# A VH/VL binder for a DUF5666 domain

## The target and its site

The target is a DUF5666 domain-containing protein from an unclassified *Butyrivibrio*; the sequence used may be one domain of it. DUF marks a domain of unknown function.

Target sequence: MIICGRVEGKIIVADNTVMYNVLQGQEKHHVRSVGRQAAKDAIFLREGQSIEVQGSTEDKMLLAQESKIDIRRIKSGE

The binder is an antibody Fv, a VH paired with a VL.

Starting design: VH: QVQLPESGPRLVKPSETLSLTCSVSGESISSGFQLFTWIRQHPGKGLEWIGNILNLEDTNYSPSLKTRLTISIDTSKNQFYLRLNSATAADTAVYYCARYGAVENVKYYQRDALKVWGQGTTVTVSS VL: DIVMTQSPLSLPVTPGEPASISCRSSQSFLKSSGNGQVDWYLQKPGQSPQLLIYLSSNRASGVPDRFSGSGSGTYFTLKISRVEAEDVGVYYCMQIFNEKFTFGQGTKVEIK

Folding the sequences together gives this model.
Amino acid sequence: MIICGRVEGKIIVADNTVMYNVLQGQEKHHVRSVGRQAAKDAIFLREGQSIEVQGSTEDKMLLAQESKIDIRRIKSGE
Amino acid sequence: QVQLPESGPRLVKPSETLSLTCSVSGESISSGFQLFTWIRQHPGKGLEWIGNILNLEDTNYSPSLKTRLTISIDTSKNQFYLRLNSATAADTAVYYCARYGAVENVKYYQRDALKVWGQGTTVTVSS
Amino acid sequence: DIVMTQSPLSLPVTPGEPASISCRSSQSFLKSSGNGQVDWYLQKPGQSPQLLIYLSSNRASGVPDRFSGSGSGTYFTLKISRVEAEDVGVYYCMQIFNEKFTFGQGTKVEIK
Repeated sequence: MIICGRVEGKIIVADNTVMYNVLQGQEKHHVRSVGRQAAKDAIFLREGQSIEVQGSTEDKMLLAQESKIDIRRIKSGE
Repeated sequence: QVQLPESGPRLVKPSETLSLTCSVSGESISSGFQLFTWIRQHPGKGLEWIGNILNLEDTNYSPSLKTRLTISIDTSKNQFYLRLNSATAADTAVYYCARYGAVENVKYYQRDALKVWGQGTTVTVSS
Repeated sequence: DIVMTQSPLSLPVTPGEPASISCRSSQSFLKSSGNGQVDWYLQKPGQSPQLLIYLSSNRASGVPDRFSGSGSGTYFTLKISRVEAEDVGVYYCMQIFNEKFTFGQGTKVEIK
């Protein structure tokens, strides 16, 4: 599953996991990352940032396997 | 208190490899999520980002240096390294290591910056 | 692949007077989104750079309140309300985009 949108709200870093929301149109996706992806997210991810997340659905959350930040393919309402 | 002294040869011959070490003291580099950074400053010029490495070993490199650049980490020695192949006089600079990390305690979002810097080491590339 | 452009590059000041430094990002995507941020660093003569401001407007610990930062997206300002002799040095803005760091060219603040 791949989603594209903007990081909405606070980014939570706890216990080697990172949790955040992605707003894609009117849909809010709950995203979690672990391992190397969590390390990158903990350092580089910011509220309001454009993002593409590839992952699998788990308990109504997207488990991020790969994320690309600052993606120009995202239509920001230009 | 965390300190990041840089070390390595002060003089490098053209075409040889520029190799520097950043030794981290006061904290283990294997804990948590840490980002270590190399930055250089040419004589009379501004700061230039070279690259960074996560303590989990993922790297990002400056596009202008990427083909010659390797940044690595050795957690057992609490050190990270810069290797710049095929050195030229244009690589003459002061080299800094720095840690990009938390500037305050934050439980649920990042407030990071280049808070901790080494003292810098001058490297001259000359015949 | 962004360029951070600072203005002015040289700023002679009289102690007690205000100073203002601007920083602009070339990344047009951040202009339309409004979500860009910068950090500010000071390199005093003969020293390593030190953090002044993070996330555009937050003073680092120990930084005097005469320093303030503002802006978002692609345009940012650092202000010193009353310059002191210890404030001389080169000021750099820095932006992270696509996991890459980019410094501005620097603004040299000196006593005239």

Numbering runs sequentially along each chain, not by an antibody scheme. Every structure here is modelled, and every reported effect rests on how a structure prediction model scores the interface, not on a measurement.

The site centres on a target helix running from Arg36 to Phe44. Ala38, Ala39, Ala42, Ile43 and Phe44 give it a greasy face, while Arg36 and Lys40 add positive charge. Strands and loops surround it, with Val13, Asp15 and Asn16 on one side and Arg46, Gly48, Ile69, Asp70 and Arg72 on others. In the starting design, VH covers most of the helix and VL reaches Phe44, Lys40 and Asp70.

## The VH centre and the VL edge

Step 1 makes two mutations in VH: phenylalanine 33 to isoleucine in CDR-H1 and tyrosine 100 to tryptophan in CDR-H3. The double mutant should bind the target less avidly than the working design, so it is dropped. Phe33 lies against Val13, Asn16, Ala38, Ala39 and Ala42; Ile33 meets only Ala39 and Ile43. Trp100 stays on Ile43 but loses Tyr100's hydrogen bond to Arg46. In VL, Ile96 leaves Phe44 and Glu99 loses its salt bridge with Lys40. Isoleucine's smaller, non-aromatic side chain probably covers less of the helix, though the two mutations cannot be separated.

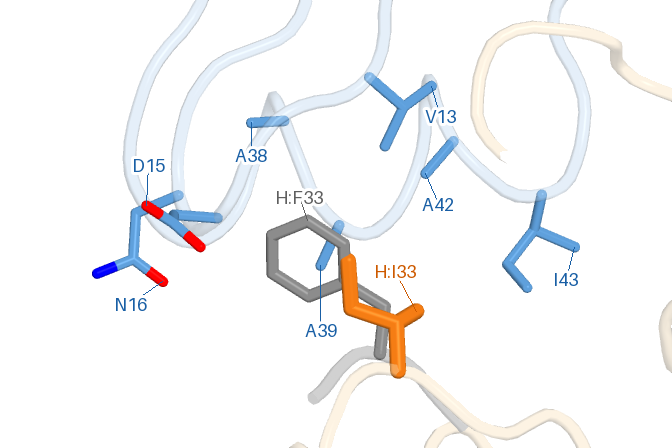
VH phenylalanine 33 to isoleucine near target residues Val13, Asp15, Asn16, Ala38, Ala39, Ala42 and Ile43; old side chain gray, new one orange, target blue. Throughout, dashed lines are the polar contacts of just the one model drawn; the text counts only contacts that most of the models share.

Step 2 combines VH tyrosine 109 to lysine (CDR-H3) with VL leucine 55 to arginine (CDR-L2) and asparagine 98 to serine (CDR-L3). Should these be made, recognition of the target is predicted to continue unaltered, and the working design stays. Tyr109 rests on the target's Lys10, whereas Lys109 only grazes Val13. Position 55 brushes Arg46 either way. Ser98 loses the backbone hydrogen bond to Asp70, and Glu99 its salt bridge with Lys40. As the binder shifts, however, VH Asp58 pairs with Lys40 and VH Tyr108 reaches Val13. These gains may offset the losses.

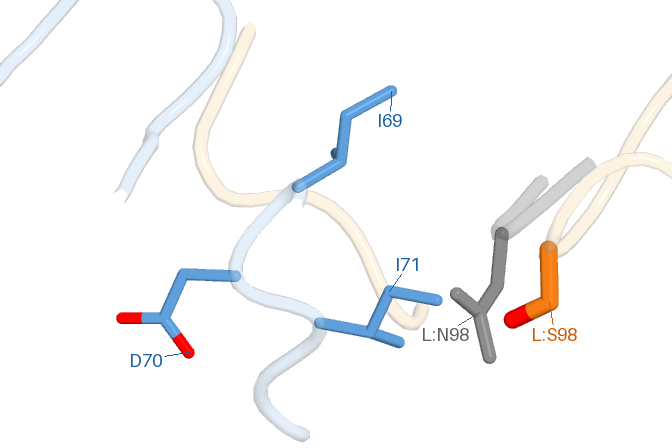
VL asparagine 98 to serine, with target residues Ile69, Asp70 and Ile71.

Step 3 is a single mutation in CDR-L1, VL glutamine 27 to leucine. Variant glutamine 27 to leucine, scored against the target: no change in predicted affinity. It is not kept. Gln27 only skims Arg72, and Leu27 has no lasting contact, so little is at stake at this edge position. Elsewhere, VH Asp58 gains a salt bridge with Lys40 and the backbone of VH Gln110 a hydrogen bond to Arg46, while VL Asn98 loses its backbone bond to Asp70.

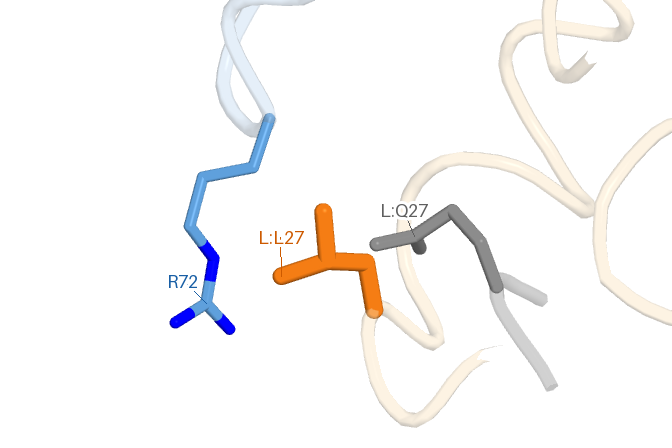
VL glutamine 27 to leucine, with target residue Arg72.

## CDR-H2 along the helix

Step 4 makes two VH mutations in CDR-H2, leucine 56 to glutamate and asparagine 60 to isoleucine. With both in place, predicted binding comes out weaker than for the working design, which stands. The backbone of Leu56 hydrogen-bonds to Arg36; Glu56 keeps no steady contact, despite a charge opposite to arginine's. Asn60 has a marginal contact with Phe44, and Ile60 has none. The loss of contact at 56 may contribute, but the pair cannot be split.

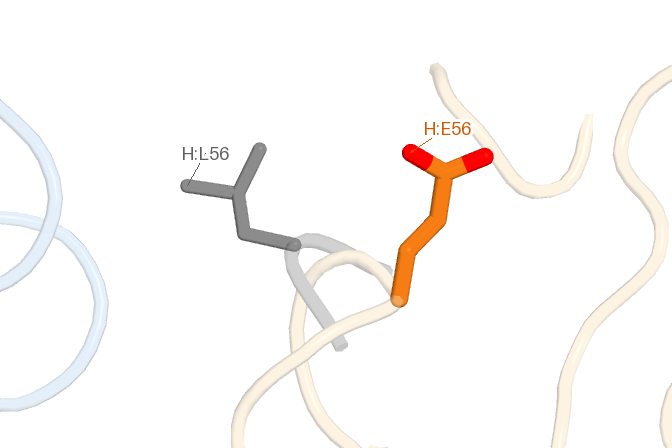
VH leucine 56 to glutamate, the old binder laid onto the new pose, with no target residue close enough to be drawn.

Step 5 returns to VH leucine 56, now to isoleucine, together with VL asparagine 35 to lysine (CDR-L1) and leucine 55 to serine (CDR-L2). Grafting these onto the working design is predicted to leave its grip on the target unchanged, and they are set aside. Ile56 lies against Arg36 and Ala39 in place of the backbone hydrogen bond. Lys35 settles on Gly48, where Asn35 had only light contact with Arg6 and Gly48, and Ser55 loses a faint touch on Arg46. VH Asp58 also gains a salt bridge with Lys40. The contacts look slightly richer, so they do not explain the flat result.

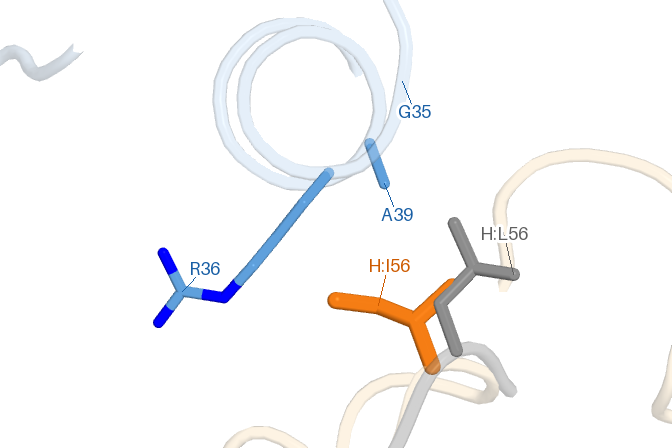
VH leucine 56 to isoleucine, with target residues Gly35, Arg36 and Ala39.

## The hydrophobic core and the ends of CDR-H3

Step 6 pairs VH leucine 35 to phenylalanine (CDR-H1) with VL serine 33 to leucine (CDR-L1). There is reason to expect that this pair makes binding to the target much weaker, and it is rejected. In the working design Leu35 sits on Ile43 and Phe44, while Ser33 scarcely reaches Arg6. For the variant, the model cannot place the binder with confidence, so no new contacts can be read. Both new side chains are bulkier, and crowding is a possible cause.

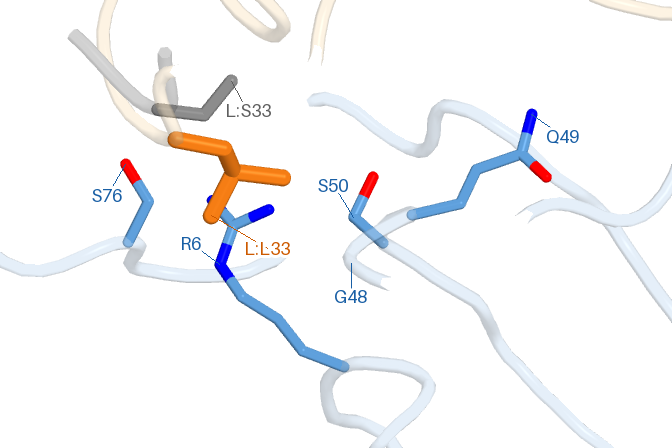
VL serine 33 to leucine, the variant laid onto the earlier design's pose, with target residues Arg6, Gly48, Gln49, Ser50 and Ser76.

Step 7 combines VH tyrosine 108 to asparagine (CDR-H3) with VL glutamate 99 to glycine (CDR-L3). The double mutant should bind the target far less avidly than the working design, which is retained. Tyr108 lies on Ile12 and shares a backbone hydrogen bond with it; Glu99 forms a salt bridge with Lys40 and lies against Phe44. Again the variant has no reliable placement. Glycine has no side chain to replace glutamate's contacts, which may matter, but this step cannot say which mutation does the harm.

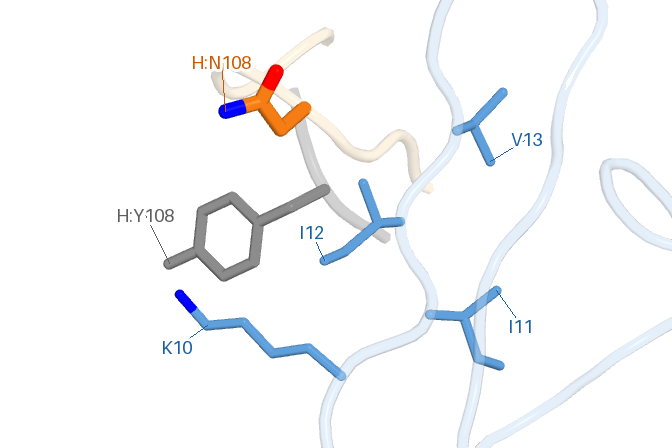
VH tyrosine 108 to asparagine, with target residues Lys10, Ile11, Ile12 and Val13.

## Position 56 of VH

Step 8 tests VH leucine 56 to asparagine alone. Should it be made, recognition of the target is predicted to stay as it is, and the mutation is not adopted. Asn56 gives up the backbone hydrogen bond to Arg36 and makes only light contact with Arg36 and Ala39. VL Asn98 also loses its backbone bond to Asp70. The interface looks thinner, yet the prediction holds level; the contacts do not show why.

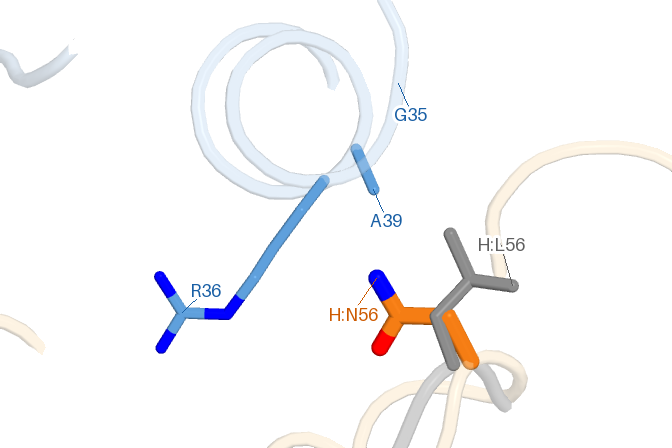
VH leucine 56 to asparagine, with target residues Gly35, Arg36 and Ala39.

Step 9 places tyrosine at the same position, VH leucine 56 to tyrosine, alongside VL serine 33 to asparagine. Variant leucine 56 to tyrosine with serine 33 to asparagine, scored against the target: a gain in predicted affinity. Both mutations enter the working design. Tyr56 spreads over Gly35, Arg36 and Ala39, whereas VL position 33 grazes Arg6 before and after. The large aromatic ring plausibly covers more of the helix, though the VL change could also contribute.

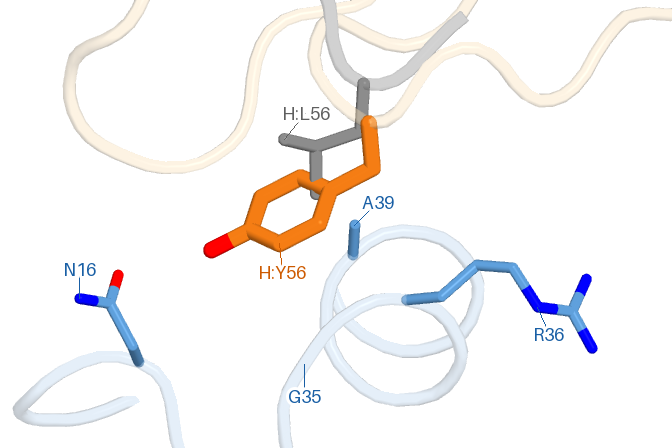
VH leucine 56 to tyrosine, with target residues Asn16, Gly35, Arg36 and Ala39.

## CDR-H3 and CDR-H1 together

Step 10 makes VH tyrosine 108 to asparagine again, this time alone. With it, predicted binding comes out stronger than for the working design, and the mutation is carried forward. Tyr108 had rested on Ile12 and shared a backbone hydrogen bond with Val13; Asn108 holds no steady contact. Its neighbour Tyr109 instead meets Val13, Ala42 and Ile43, which may more than repay the loss. In step 7 the same change accompanied the loss of Glu99, on an earlier background, so that failure cannot be pinned on asparagine 108.

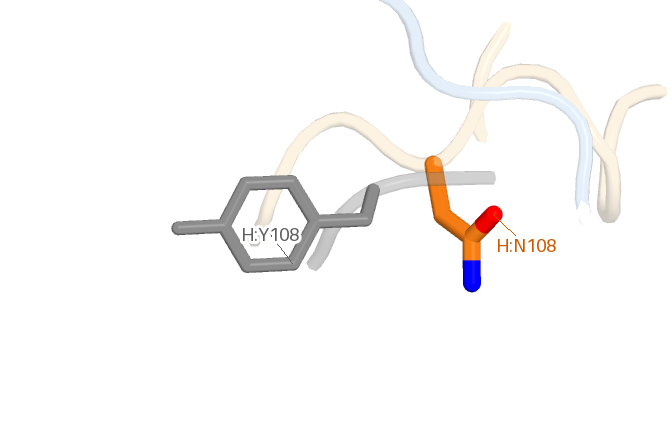
VH tyrosine 108 to asparagine, the old binder laid onto the new pose, with no target residue close enough to be drawn.

Step 11 joins VH phenylalanine 33 to tyrosine, VH tyrosine 56 to threonine and VL glycine 36 to proline (CDR-L1). Grafting all three onto the working design improves its predicted grip on the target, and all are kept. Tyr33 stays on Ala38, Ala39 and Ala42 and adds a side-chain hydrogen bond to the backbone of Asp15. Thr56 retains only Arg36, and VL position 36 has no steady contact either way. The binder shifts: VL Gly34 gains a backbone hydrogen bond with Gly48, while VL Phe29 leaves Asp70 and Ile71. Tyrosine's added hydroxyl is a likely help, but credit remains shared.

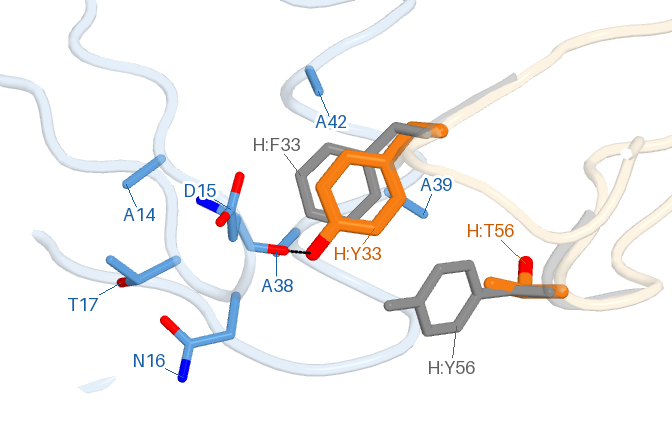
VH phenylalanine 33 to tyrosine and tyrosine 56 to threonine, with target residues Ala14, Asp15, Asn16, Thr17, Ala38, Ala39 and Ala42.

Step 12 changes one residue, VH leucine 35 to glutamate. There is reason to expect that this makes binding to the target much weaker, and it is discarded. Leu35 lies against Ile43 and Phe44, and the variant cannot be placed reliably. A negative charge is probably a poor match for those two hydrophobic residues.

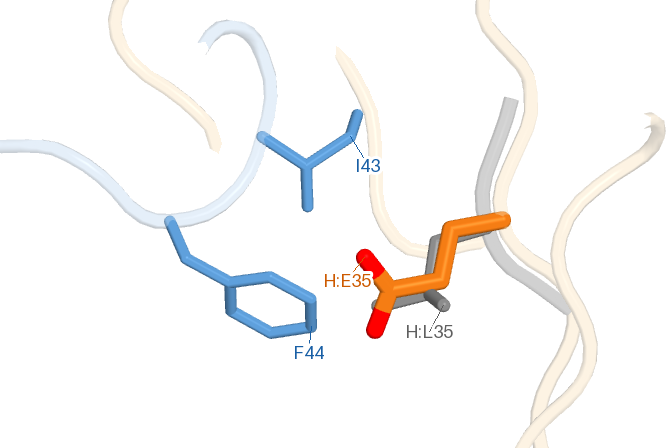
VH leucine 35 to glutamate, the variant laid onto the earlier design's pose, with target residues Ile43 and Phe44.

## CDR-L1, CDR-L3 and the VH aromatics

Step 13 is VL leucine 30 to isoleucine in CDR-L1. The mutant should bind the target just as the working design does, and is not taken up. Leu30 rests on Arg72, and Ile30 lets go. VL Phe29 takes over at Arg72, which may explain the balance. VH Tyr33 meanwhile swaps its bond to the backbone of Asp15 for bonds to the backbones of Asn16 and Thr17.

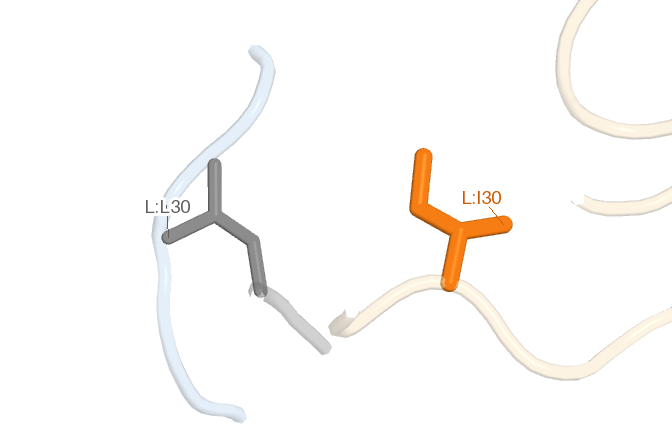
VL leucine 30 to isoleucine, the old binder laid onto the new pose, with no target residue close enough to be drawn.

Step 14 combines VH tyrosine 33 to asparagine, VH asparagine 60 to isoleucine and VL asparagine 35 to glutamate. Should these be made, recognition of the target is predicted to deteriorate sharply, and the working design stays. Tyr33 covers the three helix alanines and bonds to the backbone of Asp15; positions 60 and 35 have only slight contacts, with Phe44 and with Glu47 and Gly48. The variant has no dependable placement. Losing the aromatic ring at 33 is a plausible cause, not an isolated one.

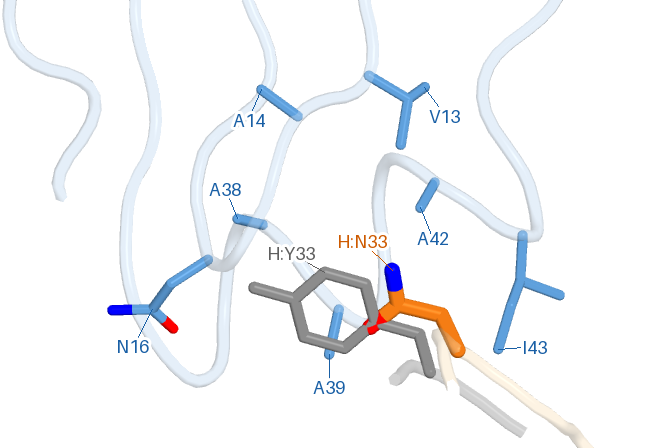
VH tyrosine 33 to asparagine, with target residues Val13, Ala14, Asn16, Ala38, Ala39, Ala42 and Ile43.

Step 15 joins VH tyrosine 100 to leucine with VL phenylalanine 97 to histidine and glutamate 99 to tryptophan. This variant, scored against the target: a large loss in predicted affinity. It is dropped. Tyr100 had held Ile43 and Arg46, Phe97 had lain on Asp70, and Glu99 on Phe44 and Ile69. The binder now sits differently: Leu100 and His97 make only slight contacts, while Trp99 covers Ile12, Ala14, Asp15, Thr17 and Met19, with a backbone hydrogen bond to Asp15. Trp99's many contacts evidently do not compensate, and the contacts alone do not say why.

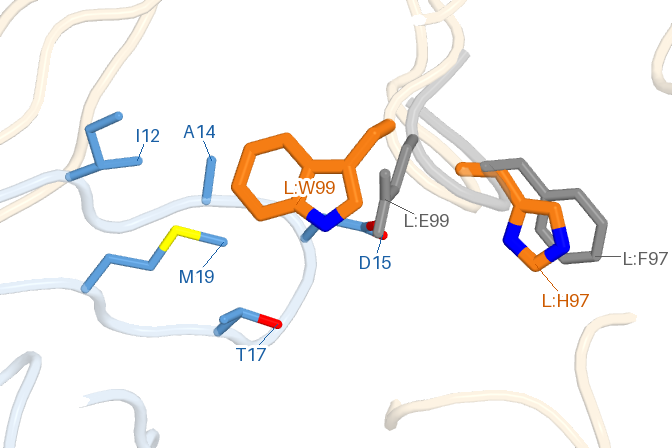
VL glutamate 99 to tryptophan and phenylalanine 97 to histidine, the old binder laid onto the new pose, with target residues Ile12, Ala14, Asp15, Thr17 and Met19.

Step 16 combines VH tyrosine 33 to leucine with VL phenylalanine 97 to isoleucine and glutamate 99 to tyrosine. With these, predicted binding comes out much weaker than for the working design, and none is kept. Leu33 meets only Ala39 and Ile43 and forms no hydrogen bond. Ile97 stays on Asp70, and Tyr99 even adds Lys40 and a side-chain bond to the backbone of Ser67. Yet VH Leu54 leaves Ile43, and VL Gly34 loses its bond with Gly48. Leucine lacks tyrosine's ring and hydroxyl, which may account for part of the drop.

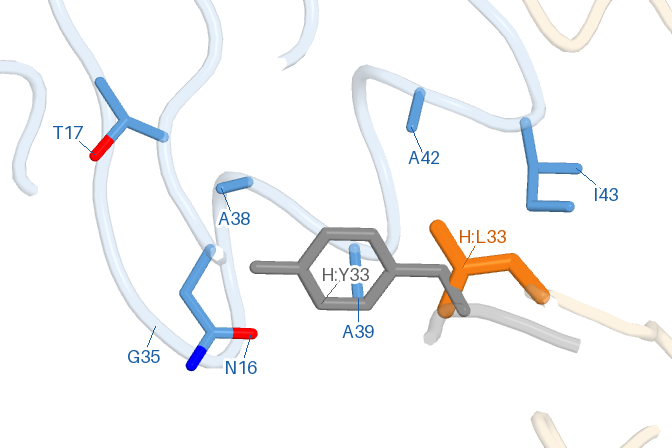
VH tyrosine 33 to leucine, with target residues Asn16, Thr17, Gly35, Ala38, Ala39, Ala42 and Ile43.

## The final design

The best design is the one reached at step 11. It differs from the start by tyrosine 33, threonine 56 and asparagine 108 in VH, and by asparagine 33 and proline 36 in VL. Its predicted improvement over the start is large, and its modelled interface is confident.

Final design: VH: QVQLPESGPRLVKPSETLSLTCSVSGESISSGYQLFTWIRQHPGKGLEWIGNILNTEDTNYSPSLKTRLTISIDTSKNQFYLRLNSATAADTAVYYCARYGAVENVKNYQRDALKVWGQGTTVTVSS VL: DIVMTQSPLSLPVTPGEPASISCRSSQSFLKSNGNPQVDWYLQKPGQSPQLLIYLSSNRASGVPDRFSGSGSGTYFTLKISRVEAEDVGVYYCMQIFNEKFTFGQGTKVEIK

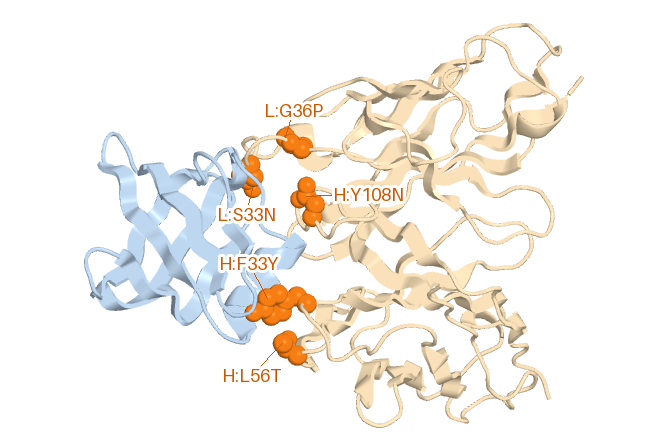
The whole final complex, target pale blue and binder pale orange, with the side chains that differ from the start as orange spheres.

## What this target wants from a binder

The predictions favor a VH centred on the helix. At VH 33 they favor an aromatic residue, with tyrosine in the best design; isoleucine, asparagine and leucine all appear in weakened variants, though never alone. At VH 35 they favor leucine against Ile43 and Phe44. Glutamate fails there by itself, and phenylalanine fails in a pair.

Tyrosine at VH 100, on Ile43 and Arg46, also looks worth keeping, since both replacements coincide with losses. Asparagine at VH 108 is favored on its own evidence, with Tyr109 beside it covering Val13, Ala42 and Ile43. VH 56 is more permissive: isoleucine and asparagine are neutral, tyrosine and threonine occur in improved combinations, and glutamate occurs in a weakened one.

In VL, the predictions favor keeping Phe97 by Asp70 and Glu99 by Phe44 and Ile69, though changes there were only tested in combination. VL 27 and 30, at the Arg72 edge, tolerate the hydrophobic swaps tried. The clearest thing to avoid is a charge facing Ile43 and Phe44; the next is giving up the aromatic ring over the helix alanines.